# Interface edits in a minibinder against archaeal endoribonuclease L-PSP

A phenylalanine was the lone aromatic residue at this site on archaeal endoribonuclease L-PSP, a largely helical surface bordered by loops bearing acidic side chains.

Target sequence: MQEITTDDVPEALGPYSQGIVSGDTVHVSGKTGVDPDTGEAPESVAEQTTQTLANVATVLKAAGTTANAIVTATVYITDMDDYDAVNEAYRSFLSEPYPARTCVEVSRLPAPLDVEITVTAELNDD

Starting 78-residue minibinder: GINILELISIAINSDYSDEEIKEALRSYVENRKGLSFEENIRIFAIAIRFYERNDGELPRTRRVVEVAREALAELEAQ

Predicted structure:
């Protein structure tokens, strides 16, 4: 088991790793739309989704793989009425074949954030 | 379809001119559906920053990031 750490995403705010490699799988902890340069998140759900996926992709790159290798994604949103906006932003950063996905509505996420995404990906040795 | 990260990656690895790259990026953003023009511009900005942070020291990436920032500025001026 190997910890993945990068300064290019927001630092962990608790007892968890940004990413963990176990065997040939990368496990990425839930990311939100916090911009690593400003420490702030955009207001719109679409922009939060995009920044969330950029943060996921950054951890995957630090692990030696890419967003194209994502196998599973779990999407947490605070309002299911945002589903279509989340999907449109999501498709801006991912391509077919898409990961296996669960999307659920939750009561709230840390800070006033509206989207959180956790993924698993295949480790790419190339 | 192709996503914005893939389009930028293709531009980085291509022999297209700066003008061809700028037009392709602007066209992609202008023709994006499902979100407002302002949101698509902001999504484009996030994609540019991703490449700048992750591969921005590489000459080919730096060149395309600069072209993409020019495209972004032109879109913002519309």

All structures and effects on binding were computed rather than measured. The binder's N-terminal loop and helix 1 met target S92 to S95, a loop lay against target E88, and helix 3 ran along target E47 to K61. Below, residues belong to the binder unless marked as the target's.

## 1. N3E, N54D, D55L

This variant was a predicted loser for binding, by a large margin. E3 lacked the hydrogen bond from N3 to target S95. On helix 3, D54 kept the bond to target T58 but brought a negative charge near target D8, while L55 gave up the salt bridge to target K61. Poorer charge pairing probably contributed.

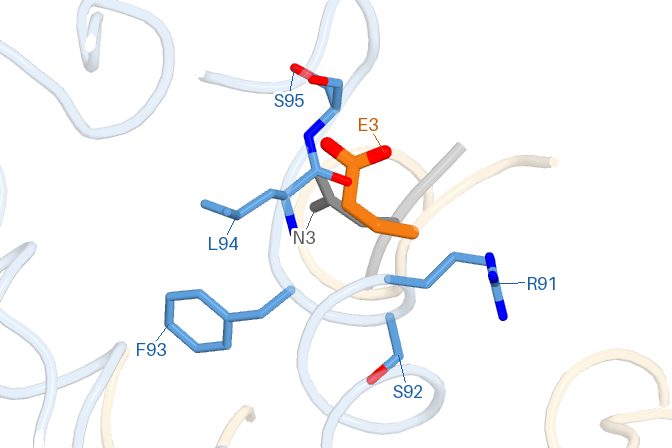
N3E beside target R91 to S95, with the old side chain gray, the new one orange and target residues blue. These views use one predicted model apiece and draw its polar contacts as dashes; the text goes by what most predictions agree on, which may be fewer bonds.

## 2. R32G, G34P, I43L

With these edits applied, predicted binding was greatly reduced. R32 had hydrogen-bonded to target S92 and the backbone of target E88, and I43 had rested on target T50. The variant could not be placed reliably, although moving a glycine and adding a proline may have reshaped the loop.

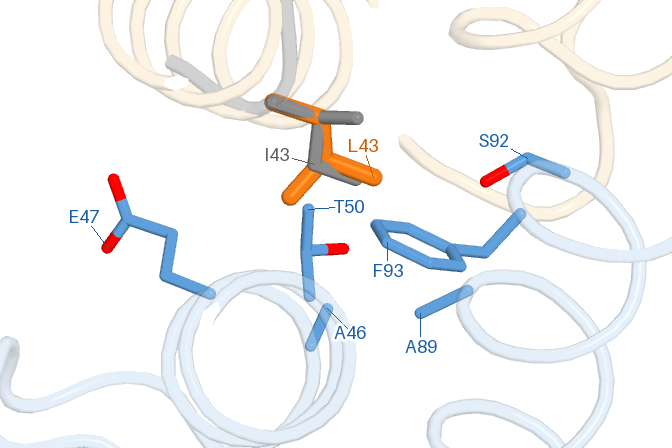
I43L with target A46, T50, A89 and F93.

## 3. E6P, L35E, R53A, N54E

In modelled binding, this variant was far inferior to the running best, and its position was uncertain. The edits removed the side chains that bonded to target S95 (E6) and paired with target D8 and D37 (R53). They also put acids where L35 had met target A46, A85 and E88, and N54 target T58, plausibly a poor match for an already acidic surface.

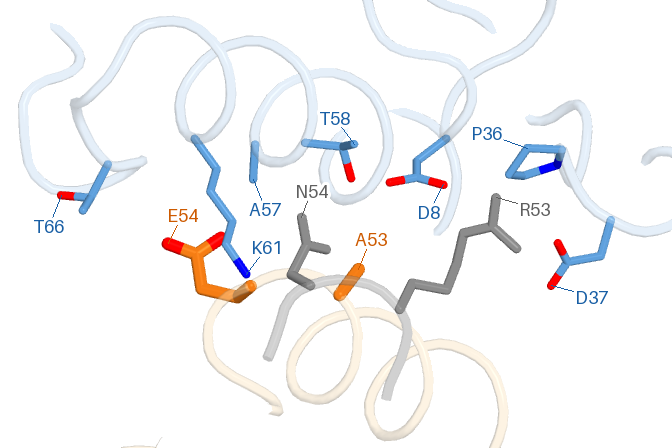
R53A and N54E with target D8, D37, T58 and K61.

## 4. N3D, E39Y, R53K

This variant was predicted to perform far worse than the running best. N3 and E39 had hydrogen-bonded to target S95 and S44, respectively. Lysine preserved the charge at position 53 but not arginine's broad, forked tip, which can span neighboring acids. Without a dependable structure, the cause remained unresolved.

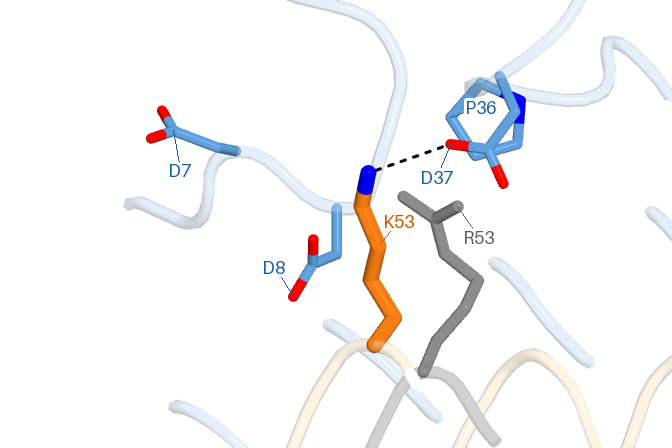
R53K with target D7, D8, P36 and D37.

## 5. N3W, L35M, I46N

Carrying these edits, the modelled complex appeared far less stable than the running best and had no well-defined arrangement. I46 had lain against target E47, T50 and Q51, packing that polar asparagine might not reproduce. The bulk of W3 or the flexibility of M35 could also have mattered.

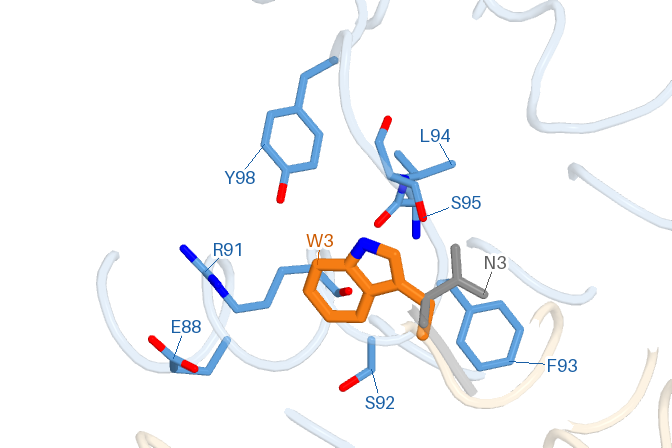
N3W, laid onto the earlier design's pose, near target R91 to S95.

## 6. E6D, L35F, R42Q, D55A

The prediction made this variant a heavy loser for binding. R42Q and D55A removed the charges that had paired helix 3 with target E47 and K61. No trustworthy placement emerged, so the effects of a shorter acid at position 6 and a ring at 35 could not be read.

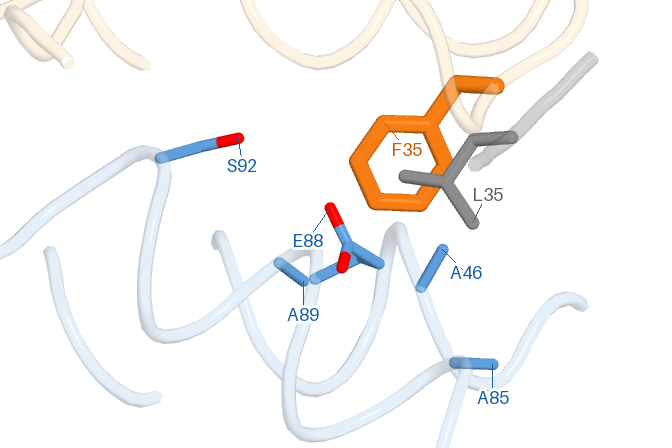
L35F with target A46, A85, E88 and A89.

## 7. L5F, A47H, N54Q

With these edits applied, predicted binding was enhanced, and the variant replaced the starting design as the running best. F5 stayed against target F93 and added a backbone hydrogen bond with target S92. Where A47 had touched only target F93, H47 also packed against and bonded to target S92. Q54 kept the bond to target T58 and added packing there. Fuller coverage apparently outweighed losses such as the bond from R32 to target S92, although no edit was isolated.

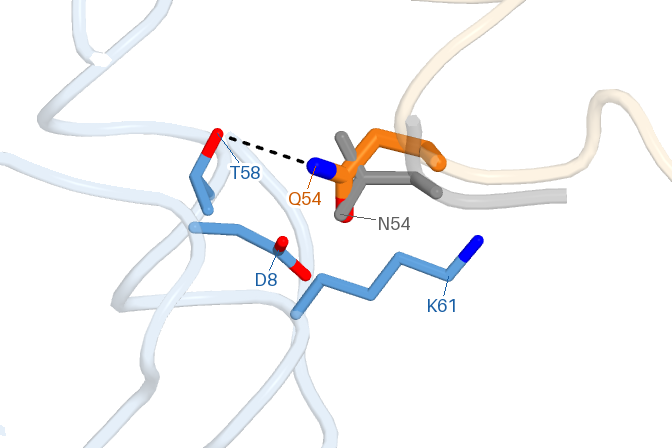
N54Q with target D8, T58 and K61.

## 8. N3S, I4L, F50Y

In predicted binding, this variant was superior, and it became the running best. N3 had bonded to the backbone of target R91 and L94; S3 instead engaged target S95 through backbone and side-chain hydrogen bonds. L4 preserved the contacts with target S92, and Y50 stayed on target A54 and A57 while leaving target F93. A small hydroxyl may have suited the target loop, but the gain belonged to the edits jointly.

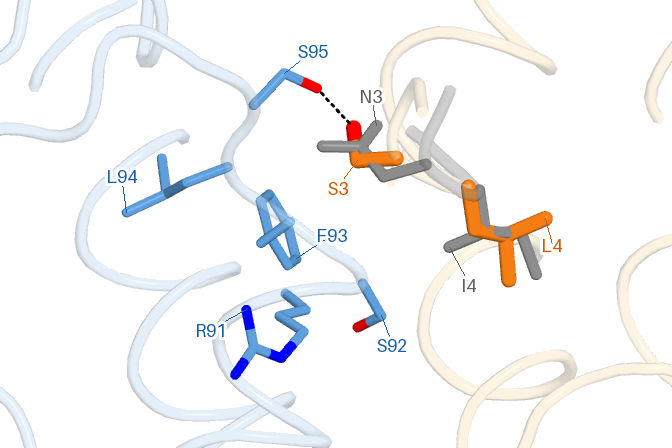
N3S and I4L beside target R91 to S95.

## 9. I46K, Y50M, R53Y, Q54D

Against the target, this variant performed far worse in the prediction, and its placement was unreliable. Helix 3 gained a charge at a nonpolar packing position and lost both the ring over target A54 and A57 and the arginine paired with target D8 and D37. As in variants 1 and 3, an acid at position 54 accompanied the decline.

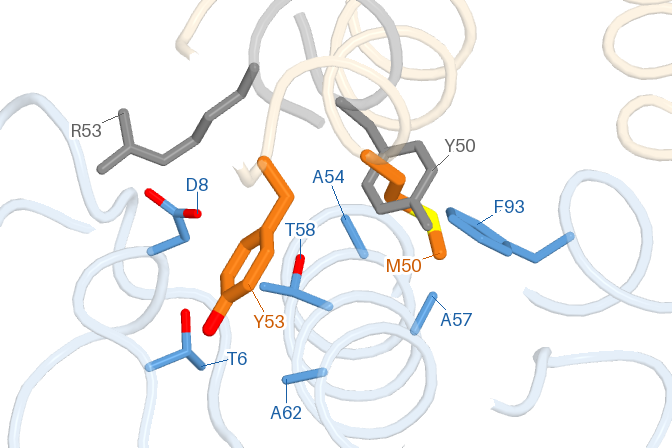
R53Y and Y50M, laid onto the earlier design's pose, with target D8, A54, A57 and F93.

## 10. R32K, L35A, Y50F

Carrying these edits, the computed complex appeared far less stable than the running best. K32 exchanged a bond to the backbone of target E88 for a salt bridge, and F50 regained target F93. A35, however, no longer reached target A46, A85 or E88, making lost loop packing a plausible cause. S3 also rearranged its contacts.

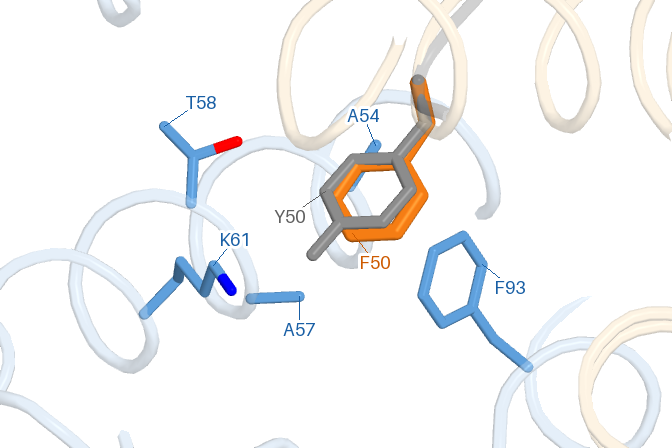
Y50F with target A54, A57 and F93.

## 11. Y28N, R32N, G34H

This variant was judged neutral for predicted binding and was not carried forward. Y28, on helix 2, had only grazed the target, and N28 made no lasting contact. N32 lost the hydrogen bond to the backbone of target E88, while H34 settled against that residue. Either the arginine was dispensable or new packing compensated.

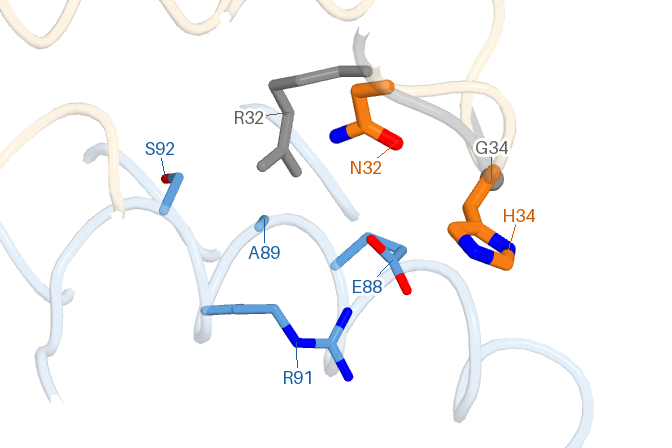
R32N and G34H with target E88, A89, R91 and S92.

## 12. S3T, L35M, R42Q

With these edits applied, binding was expected to fall sharply. T3 touched target S95 without serine's hydrogen bonds, M35 lost target A85, and Q42 rested on target E47 without a salt bridge. Modest substitutions thus eroded separate parts of the interface, perhaps cumulatively.

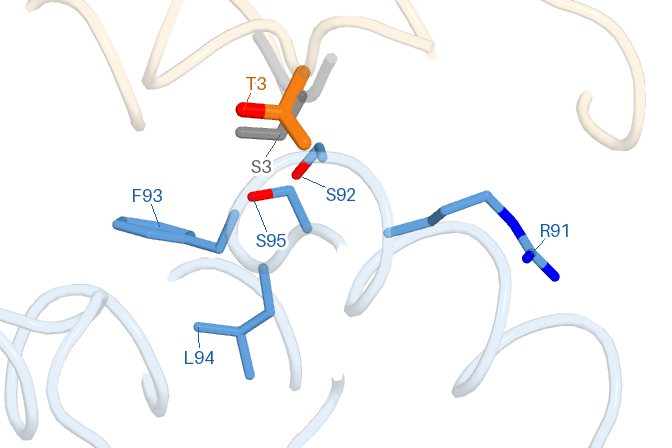
S3T beside target R91 to S95.

## 13. F5M, I46S, Y50S

These edits made the binder far inferior to the running best in modelled binding. F5 had covered target A67 and F93, while I46 and Y50 had lined the target helix from E47 to A57. No credible arrangement was found, but the serines were probably too small and polar to replace that packing.

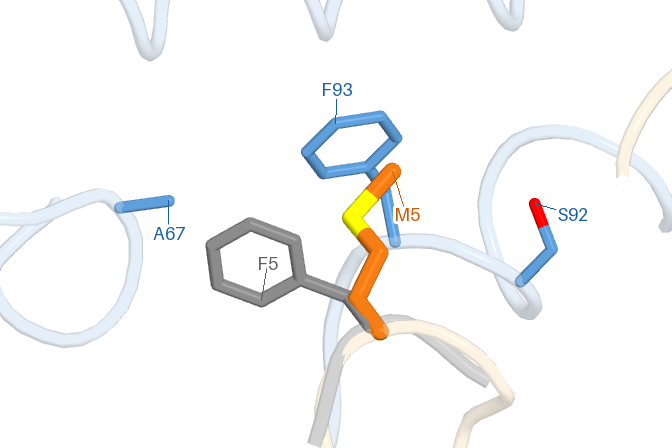
F5M, laid onto the earlier design's pose, with target A67, S92 and F93.

## 14. S3A, R32A, R53H

This variant was predicted to perform worse than the running best. A3 kept only its packing against target S92, and A32 lost hold of target E88. H53 hydrogen-bonded to target D37 but lacked the salt bridges to target D8 and D37, suggesting that a mostly neutral ring only partly replaced arginine.

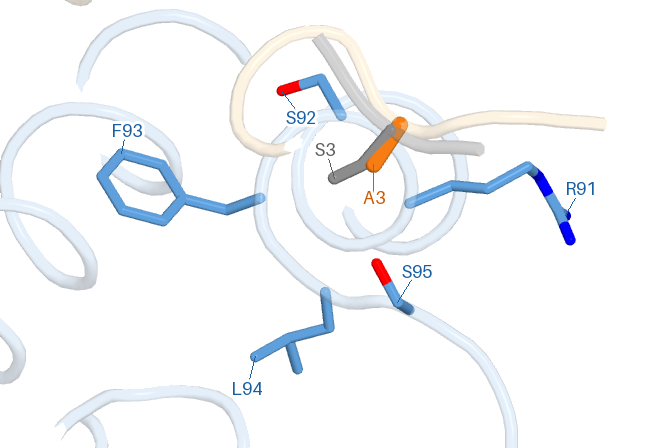
S3A beside target R91 to S95.

## 15. E6S, R49Q, R53E

Carrying these edits, the modelled complex appeared far less stable. S6 maintained the bond to target S95, and Q49 bonded to target D35 and D37 where R49 had made only glancing contact. E53, however, replaced salt bridges with a like charge near target D37. Repulsion at this acidic patch seemed the likeliest explanation.

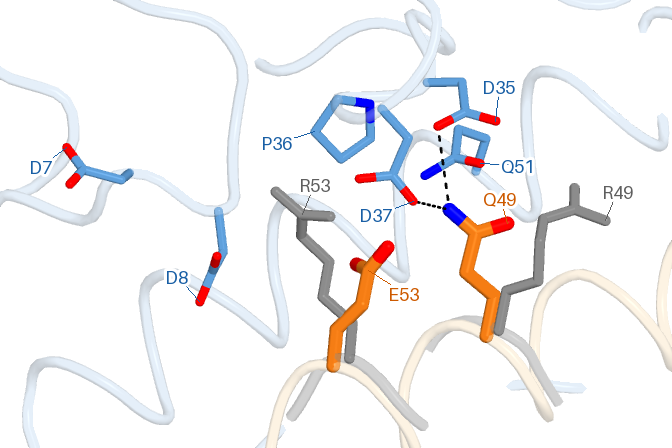
R53E and R49Q with target D8, D35, D37 and Q51.

## 16. E6D, S9E, Y16Q, I41V

This variant was a predicted winner for binding and became the running best. The shorter D6 kept the hydrogen bond to target S95 and added packing there. Nearby, G1 gained a backbone bond to target E96, while S3 shed some contacts and bonded to the backbone of target L94. Positions 9, 16 and 41 had no persistent target contact before or after, so contacts could not explain any part they played.

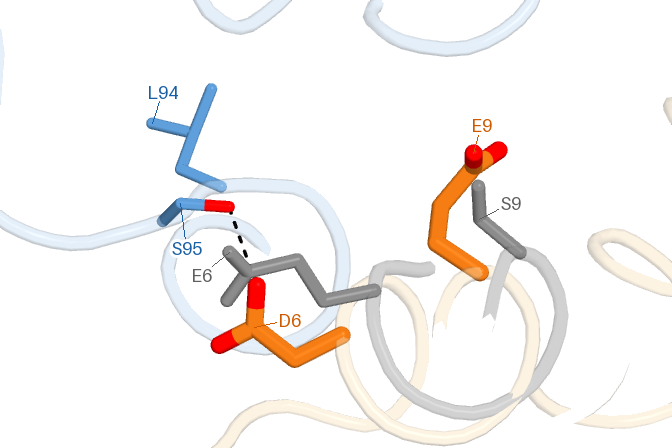
E6D and S9E with target L94 and S95.

## 17. L35F, R53K, Q54H

With these edits applied, predicted binding was greatly reduced. F35 added contact with target A89, but I43 lost that contact and R32 lost a salt bridge to target E88, possibly through crowding. R53 had by now bridged target D35 and D37, whereas K53 paired only with the latter. H54 retained the bond to target T58.

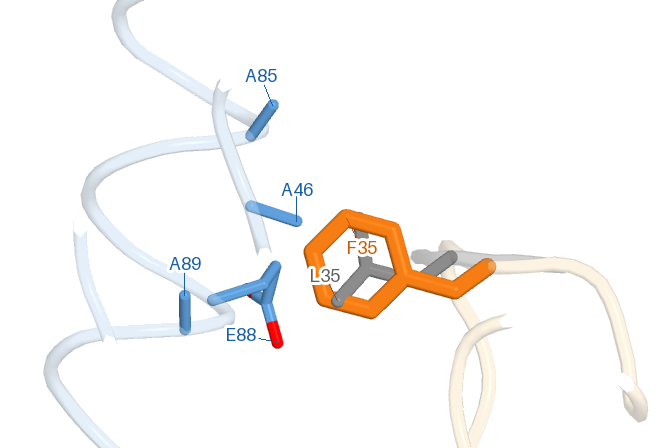
L35F with target A46, A85, E88 and A89.

## 18. E39D, R42T, H47W, Y50H

In computed binding, this variant was inferior to the running best. The shorter D39 no longer reached target S44, and T42 lacked the salt bridge to target E47. W47 spread onto target T50, L53 and A54, while H50 traded target A57 and F93 for target T58. The larger ring at 47 apparently did not offset the losses, which extended to the N-terminus.

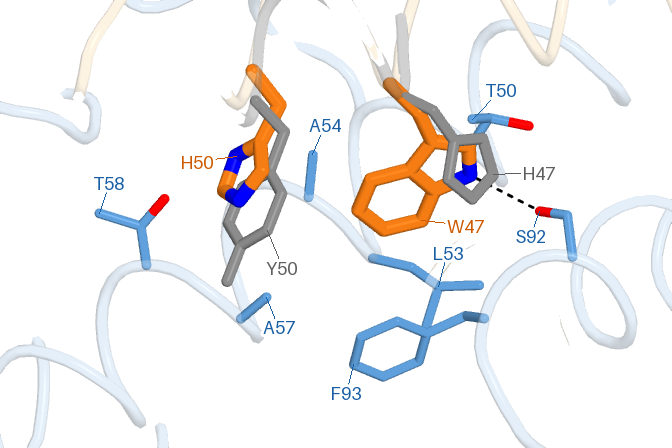
H47W and Y50H with target T50, L53, A54, T58 and F93.

## Final design and target preferences

Variant 16 was the best overall, with far better predicted binding than the start. It carried N3S, I4L, L5F, E6D, S9E, Y16Q, I41V, A47H, F50Y and N54Q.

Final sequence: GISLFDLIEIAINSDQSDEEIKEALRSYVENRKGLSFEENVRIFAIHIRYYERQDGELPRTRRVVEVAREALAELEAQ

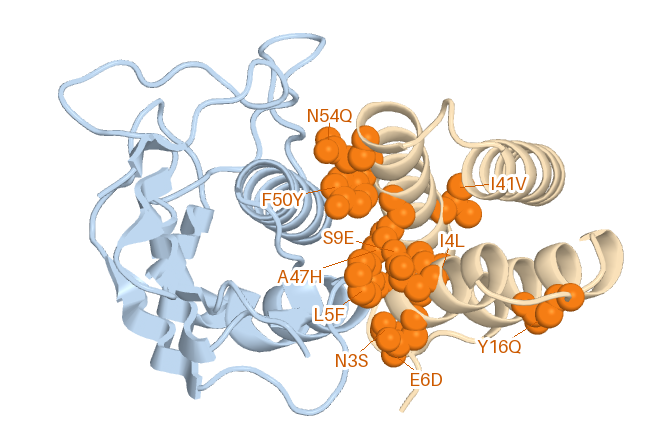
The final complex, with the target pale blue, the binder pale orange and side chains that differ from the start as orange spheres.

Because edits always came in groups, preferences at single positions remained inferences. Around target F93, the predictions favored the rings of F5, H47 and Y50. Along target S92 to S95, they favored backbone bonds from positions 4 and 5, flanked by short polar side chains at 3 and 6. Branched nonpolar residues suited 35, 43 and 46, and a neutral amide at 54 suited target T58.

The favored charges complemented the target's: R42 against target E47, R49 and R53 at the target's aspartate patch, and D55 against target K61, with E39 long enough to reach target S44. The predictions argued against acids at 53 or 54, polar residues at 46, and replacing L35, R42 or R53, even with similar side chains.